Q: The target is a Phage-Barnase-EndoU-ColicinE5/D-RelE like nuclease 2 domain-containing protein from Candidatus Roizmanbacteria.

Target sequence: MSHQTFKSRSDVPIRLTSERLAHILENHQEMMSYVFELEVIIRDPDYIIEGKQQERISLREYKNYYLVVIYKEDQNTKDGFIITAFKTTNIQYYSRKNILWKKI

Starting nanobody, numbered sequentially: DVQLVESGGGSVQAGGSLRLSCAASGRSISDAIFAWFRQAPGKEREFVVAIYWPAGYTSYADSVKGRFTISVDNAKDTVYLQMNSLKPEDTAVYYCAARDFESPTGGVTKYWGLGTQVTVSS

The two are predicted to dock like this:
Amino acid sequence: MSHQTFKSRSDVPIRLTSERLAHILENHQEMMSYVFELEVIIRDPDYIIEGKQQERISLREYKNYYLVVIYKEDQNTKDGFIITAFKTTNIQYYSRKNILWKKI
Amino acid sequence: DVQLVESGGGSVQAGGSLRLSCAASGRSISDAIFAWFRQAPGKEREFVVAIYWPAGYTSYADSVKGRFTISVDNAKDTVYLQMNSLKPEDTAVYYCAARDFESPTGGVTKYWGLGTQVTVSS
């Protein structure tokens, strides 16, 4: 099974399989334009906020939208995986979430 | 370890067609995202089109939709960009890019060609 890893800000390798990417693109085809930026979204986000069920949400902020990656990571096993990724203009929804980390 | 070699650029009259090729050498095309970007003088580099191989998902910039077509010839490890109904605003250096899912851990996973010039005269 083909996959790539992207280091999180916590230096944990976060896996993305080709099957997971295909699923993401099936539901969020706009991400085809941003697949070369996935590592930046995870490694150098503008925000990391708390998601449901211990998910982490990395966001890169642009003028009128966010690029979002939702992932899980485990510091003990040094393992993680991408759940989904998408572009959104719903700034208000994410501004109400608990911020785990913010770039200065 | 993988090199992208572009060809097919040149000059053409408005309304004409060109076909760009991007040959991957070093390893076979197997599980990757291939893309074309372009950069016109005085402008930022912009996304043109991408294809996820082998699944076949594509995404086109609105400015080229219906006029440009990306395709993959897996037997030749080559990605094509068929450009029809060319306009002067399509004038740019076109870059082939790949994000390779088969790279060894710690190896290079993104590759860029050196670009090929496309000039469309009015």

A: All structures and changes in binding described here are predictions, not measurements.

Q: What does D100N do in CDR3, where the binder's Asp100 backbone hydrogen-bonds to target Gln4?

A: It is predicted to be harmless. Asparagine keeps the bond, which needs no particular side chain. The starting design remains the parent sequence.

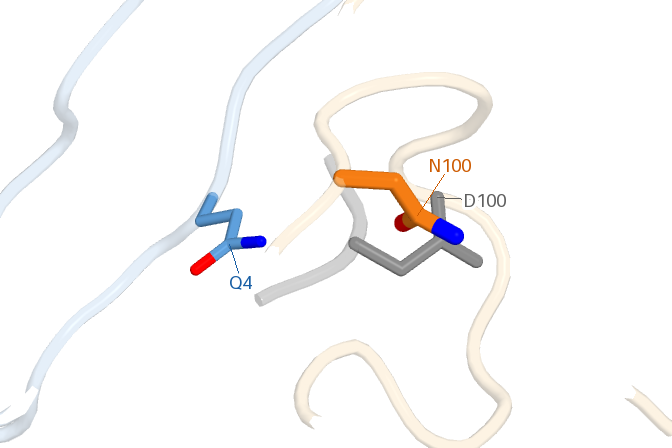
D100N beside target Gln4, with the old side chain gray, the new one orange and target residues blue. Only one of the repeated predictions is pictured each time, with dashes for its possible hydrogen bonds; a bond that most other predictions lack is treated as absent in the text.

Q: Binder Arg99 hydrogen-bonds to target Gln4 and Val35, touches Phe36 and forms a salt bridge with Glu39. What about R99F?

A: Predicted affinity is unchanged, so arginine stays. The ring meets target Gln4, Phe6, Val35 and Phe36, perhaps offsetting the lost polar bonds with nonpolar contact.

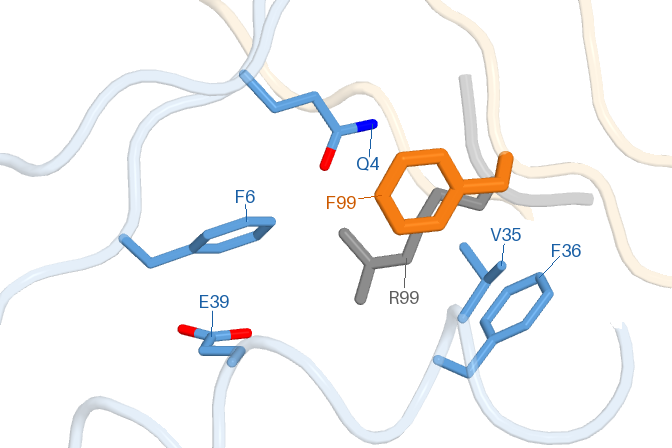
R99F among target Gln4, Phe6, Val35, Phe36 and Glu39.

Q: In CDR2, Tyr52 bonds to the target's Ser18 backbone and lies against Ala22, Leu25 and Met32. How does Y52R fare?

A: It is a predicted gain and is carried forward. Arginine touches only target Met32, but binder Ala50 now reaches Met32 too, while binder Lys110 and Trp112 add contacts with target Phe36. The benefit may be indirect.

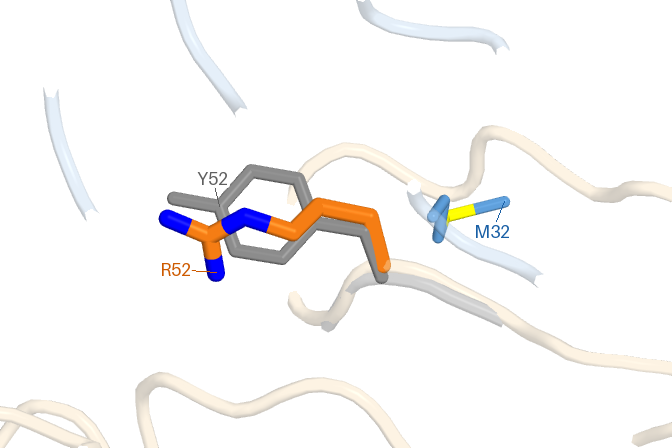
Y52R near target Met32, with the old binder laid onto the new pose.

Q: And A50F, at that alanine beside target Met32?

A: The predicted loss is large, and alanine stays. The variant cannot be placed reliably on the target, possibly because there is no room for a ring.

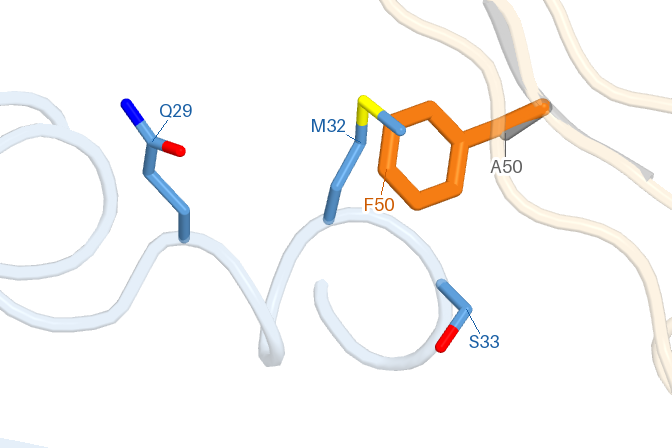
A50F laid onto the earlier pose, near target Gln29, Met32 and Ser33.

Q: CDR1's Ile33 now touches target Leu25 and Phe36. What follows from I33V?

A: This mutation is expected to enhance affinity and is kept. Valine retains only target Phe36, and binder Ala50 leaves target Met32, so the contacts do not explain the gain.

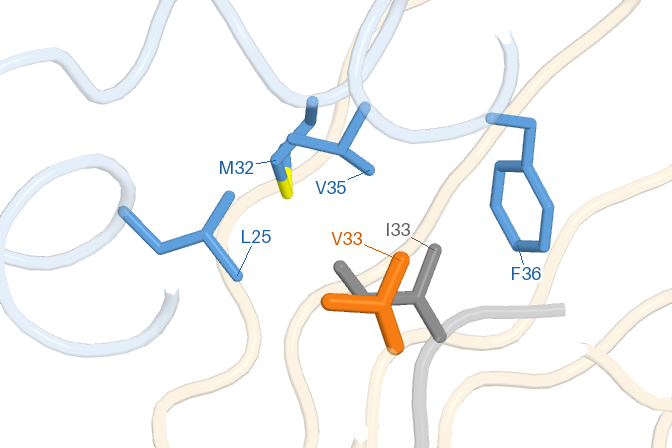
I33V with target Leu25, Met32, Val35 and Phe36.

Q: Binder Lys110 touches target Phe36, bonds to its backbone and pairs with Glu39. What happens with K110S?

A: Predicted affinity is higher, and serine joins the parent sequence. It still touches Phe36, while binder Arg99 takes up the salt bridge and binder Phe101 gains a backbone bond to target Ser18. A shorter side chain may let CDR3 settle differently.

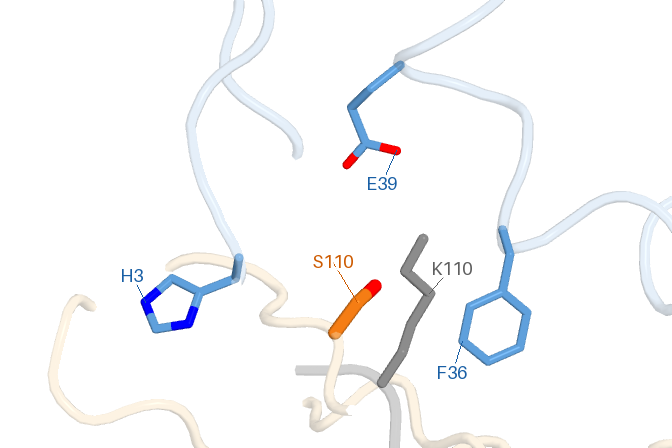
K110S with target His3, Phe36 and Glu39.

Q: That Phe101 also rests against target Ser18, Leu21 and Ala22. What does F101G do?

A: The predicted effect is strongly negative, so phenylalanine stays. The binder shifts, glycine makes just a backbone bond to target Thr17, and binder Val108 loses contacts. The ring probably anchors the loop against the target helix.

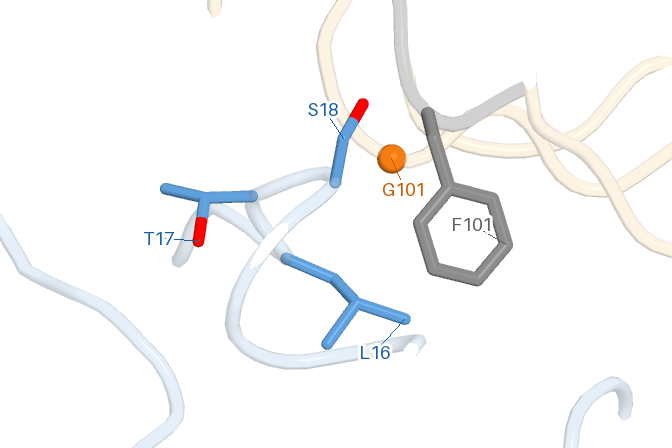
F101G near target Leu16, Thr17 and Ser18, with the old binder laid onto the new pose.

Q: Binder Glu102 has no lasting contact with the target. What about E102S?

A: No change in affinity is expected, and it is not kept. Serine is equally unengaged, though bonding to target Ser18 passes from binder Phe101 to Gly106.

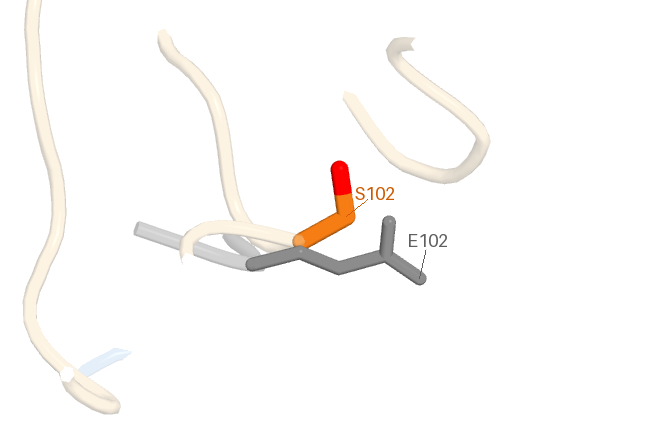
E102S, with no target residue close enough to draw.

Q: And T109S, where the binder's threonine touches target His3?

A: The predicted effect is neutral, and threonine stays. Serine loses that contact, which suggests it contributes little.

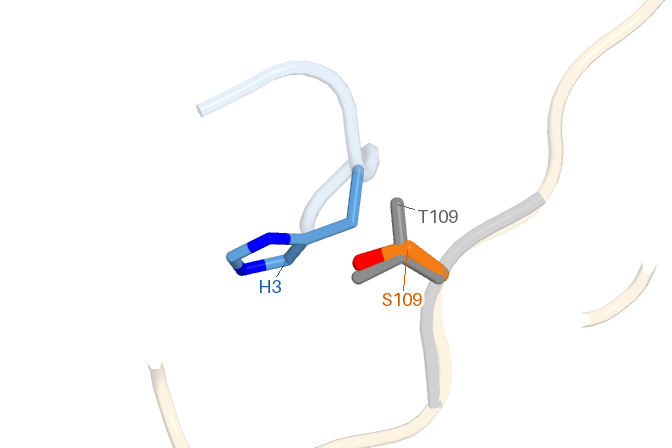
T109S beside target His3.

Q: Binder Tyr57 bonds to the target's Leu25 backbone and touches Met32. How does Y57F compare?

A: It is predicted to be harmless, leaving the parent sequence as it is. The ring meets target Gln29 instead, and binder Gly106 bonds to target Ser18. The hydroxyl seems dispensable.

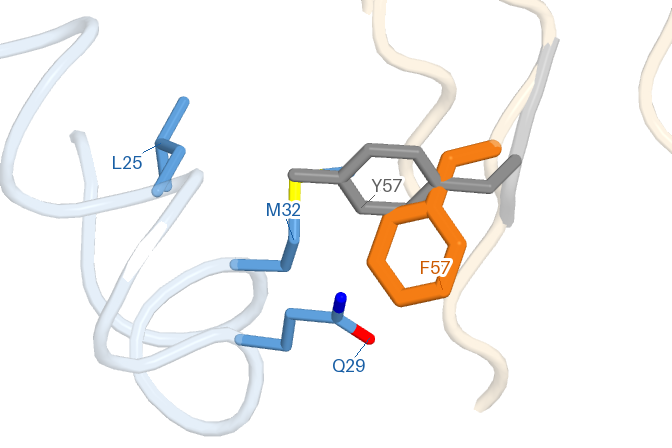
Y57F with target Leu25, Gln29 and Met32.

Q: Binder Arg52 and Tyr57 both touch target Met32. What does R52F/Y57F give?

A: A predicted gain, and both mutations are carried forward. In a shifted pose, both rings contact target Ala22, Leu25 and Met32, with binder Phe52 also reaching target Ser18 and Leu21, and Phe57 reaching target Glu26. This largely nonpolar surface plausibly suits them. Since Y57F alone is neutral, Phe52 seems to matter, by itself or through the pairing.

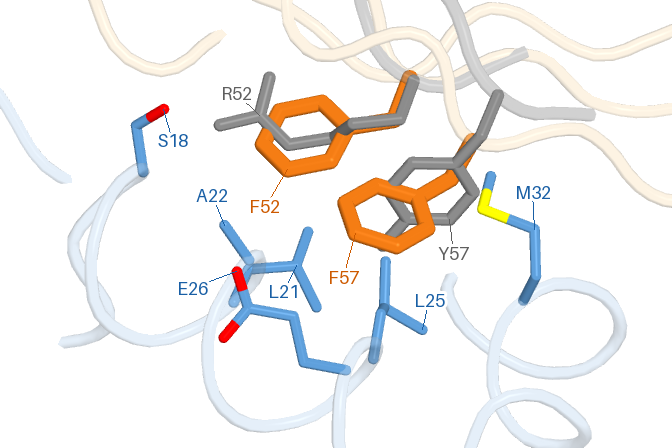
R52F/Y57F near target Ser18, Leu21, Ala22, Leu25, Glu26 and Met32, with the old binder laid onto the new pose.

Q: D31N/F57L changes one of those rings, plus binder Asp31, which hydrogen-bonds to target Ser18. What is the result?

A: This step is expected to reduce affinity and is dropped. Asparagine keeps the bond, but leucine only grazes target Leu25 and Met32. Thinner packing is a likely cause, though neither mutation is tested alone.

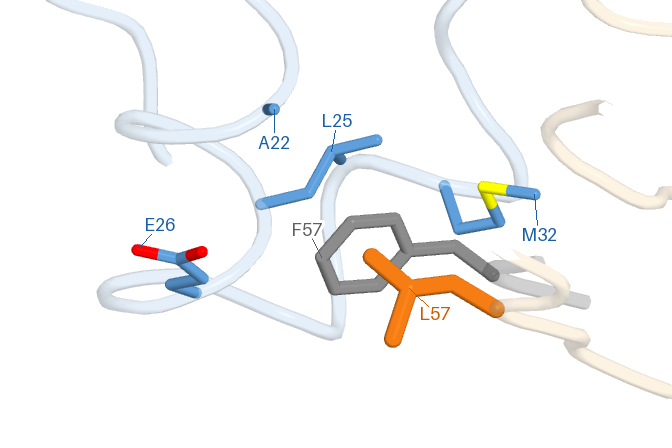
F57L with target Ala22, Leu25, Glu26 and Met32.

Q: Binder Arg99 now touches target Gln4 and Phe36 and pairs with Glu39. What about R99I?

A: It is predicted to be helpful and is kept. Isoleucine gives up the salt bridge but contacts target Gln4, Val35 and Phe36. A compact hydrophobic group may fit best, although the neutral R99F arose in a different parent sequence.

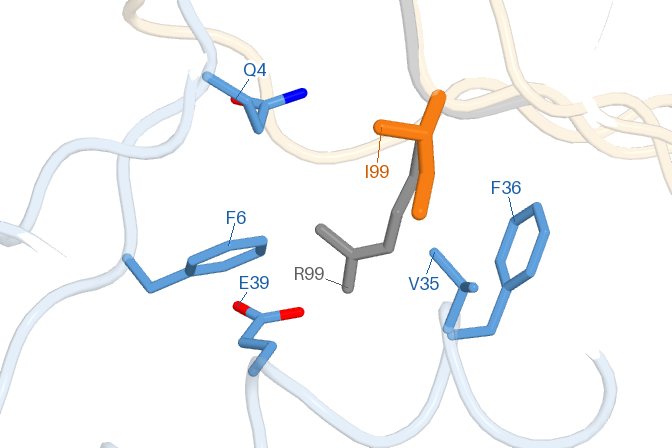
R99I among target Gln4, Phe6, Val35, Phe36 and Glu39.

Q: Binder Thr109 now lies against target Phe6 and Glu39, its backbone bonded to Gln4. Does T109N matter?

A: Predicted affinity is about the same, so threonine stays. Asparagine bonds to Glu39 instead of Gln4, apparently an even trade.

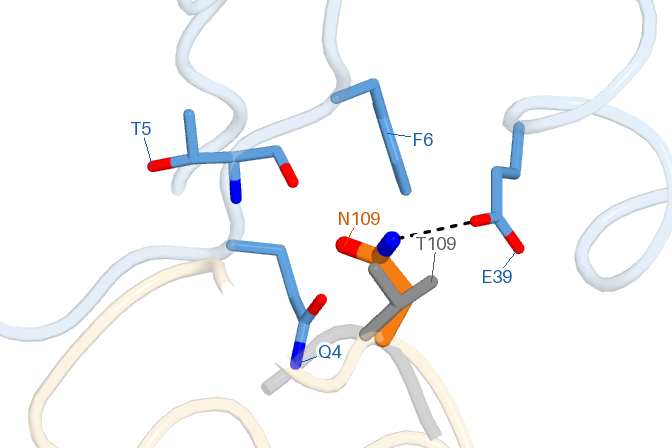
T109N with target Gln4, Thr5, Phe6 and Glu39.

Q: Binder Phe101 now contacts target Gln4, Leu16, Thr17, Ser18 and Leu21. How does F101M do?

A: It is predicted to be very harmful and is discarded. Methionine meets target Ser18, Leu21 and Ala22, but the binder moves and CDR1 loses contacts. A flexible chain apparently cannot replace the broad, rigid ring.

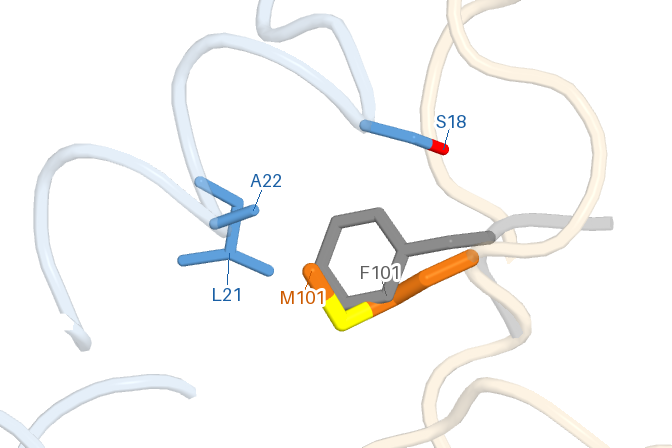
F101M near target Ser18, Leu21 and Ala22, with the old binder laid onto the new pose.

Q: The backbone of binder Gly106 bonds to target Thr5. What does G106R do?

A: The predicted effect is positive, and arginine is kept. It makes no stable target contact, though binder Pro104 now touches target Gln4. The contacts offer no clear explanation.

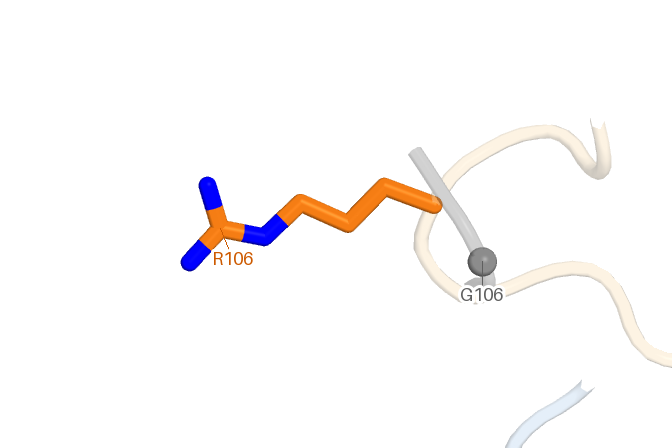
G106R, with the old binder laid onto the new pose and no target residue close enough to draw.

Q: Which design is best overall?

A: The one carrying I33V/Y52F/Y57F/R99I/G106R/K110S, with a confidently modelled interface and far higher predicted affinity than the start.

Its sequence: DVQLVESGGGSVQAGGSLRLSCAASGRSISDAVFAWFRQAPGKEREFVVAIFWPAGFTSYADSVKGRFTISVDNAKDTVYLQMNSLKPEDTAVYYCAAIDFESPTRGVTSYWGLGTQVTVSS

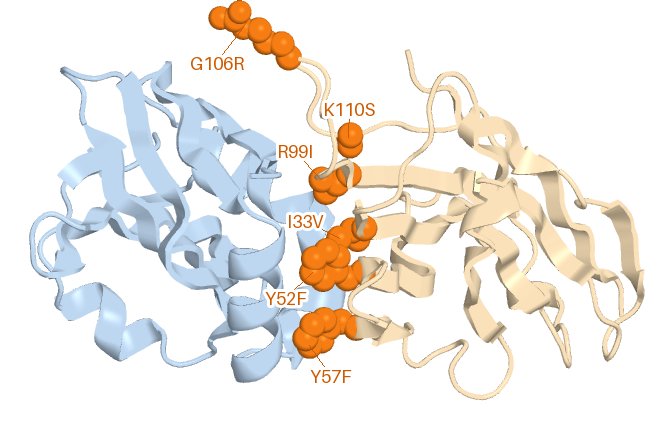
The final complex, with the target pale blue, the binder pale orange and side chains that differ from the start as orange spheres.

Q: What does this target want from a binder?

A: The predictions favor mostly nonpolar coverage of its helices. Binder Phe52 and Phe57 cover target Ala22, Leu25 and Met32, while binder Phe101 sits by target Leu16 and Leu21. Around target Phe36, they favor the binder's compact Val33, Ile99 and Ser110, backed by framework Phe37 and Trp112. Hydrogen bonds to target Gln4, Ser18, Ser33 and Glu39 complete the interface, with no salt bridge apparently needed.

On the binder, they argue against a bulky residue at position 50, against giving up the ring at 101 and, less certainly, against leucine at 57.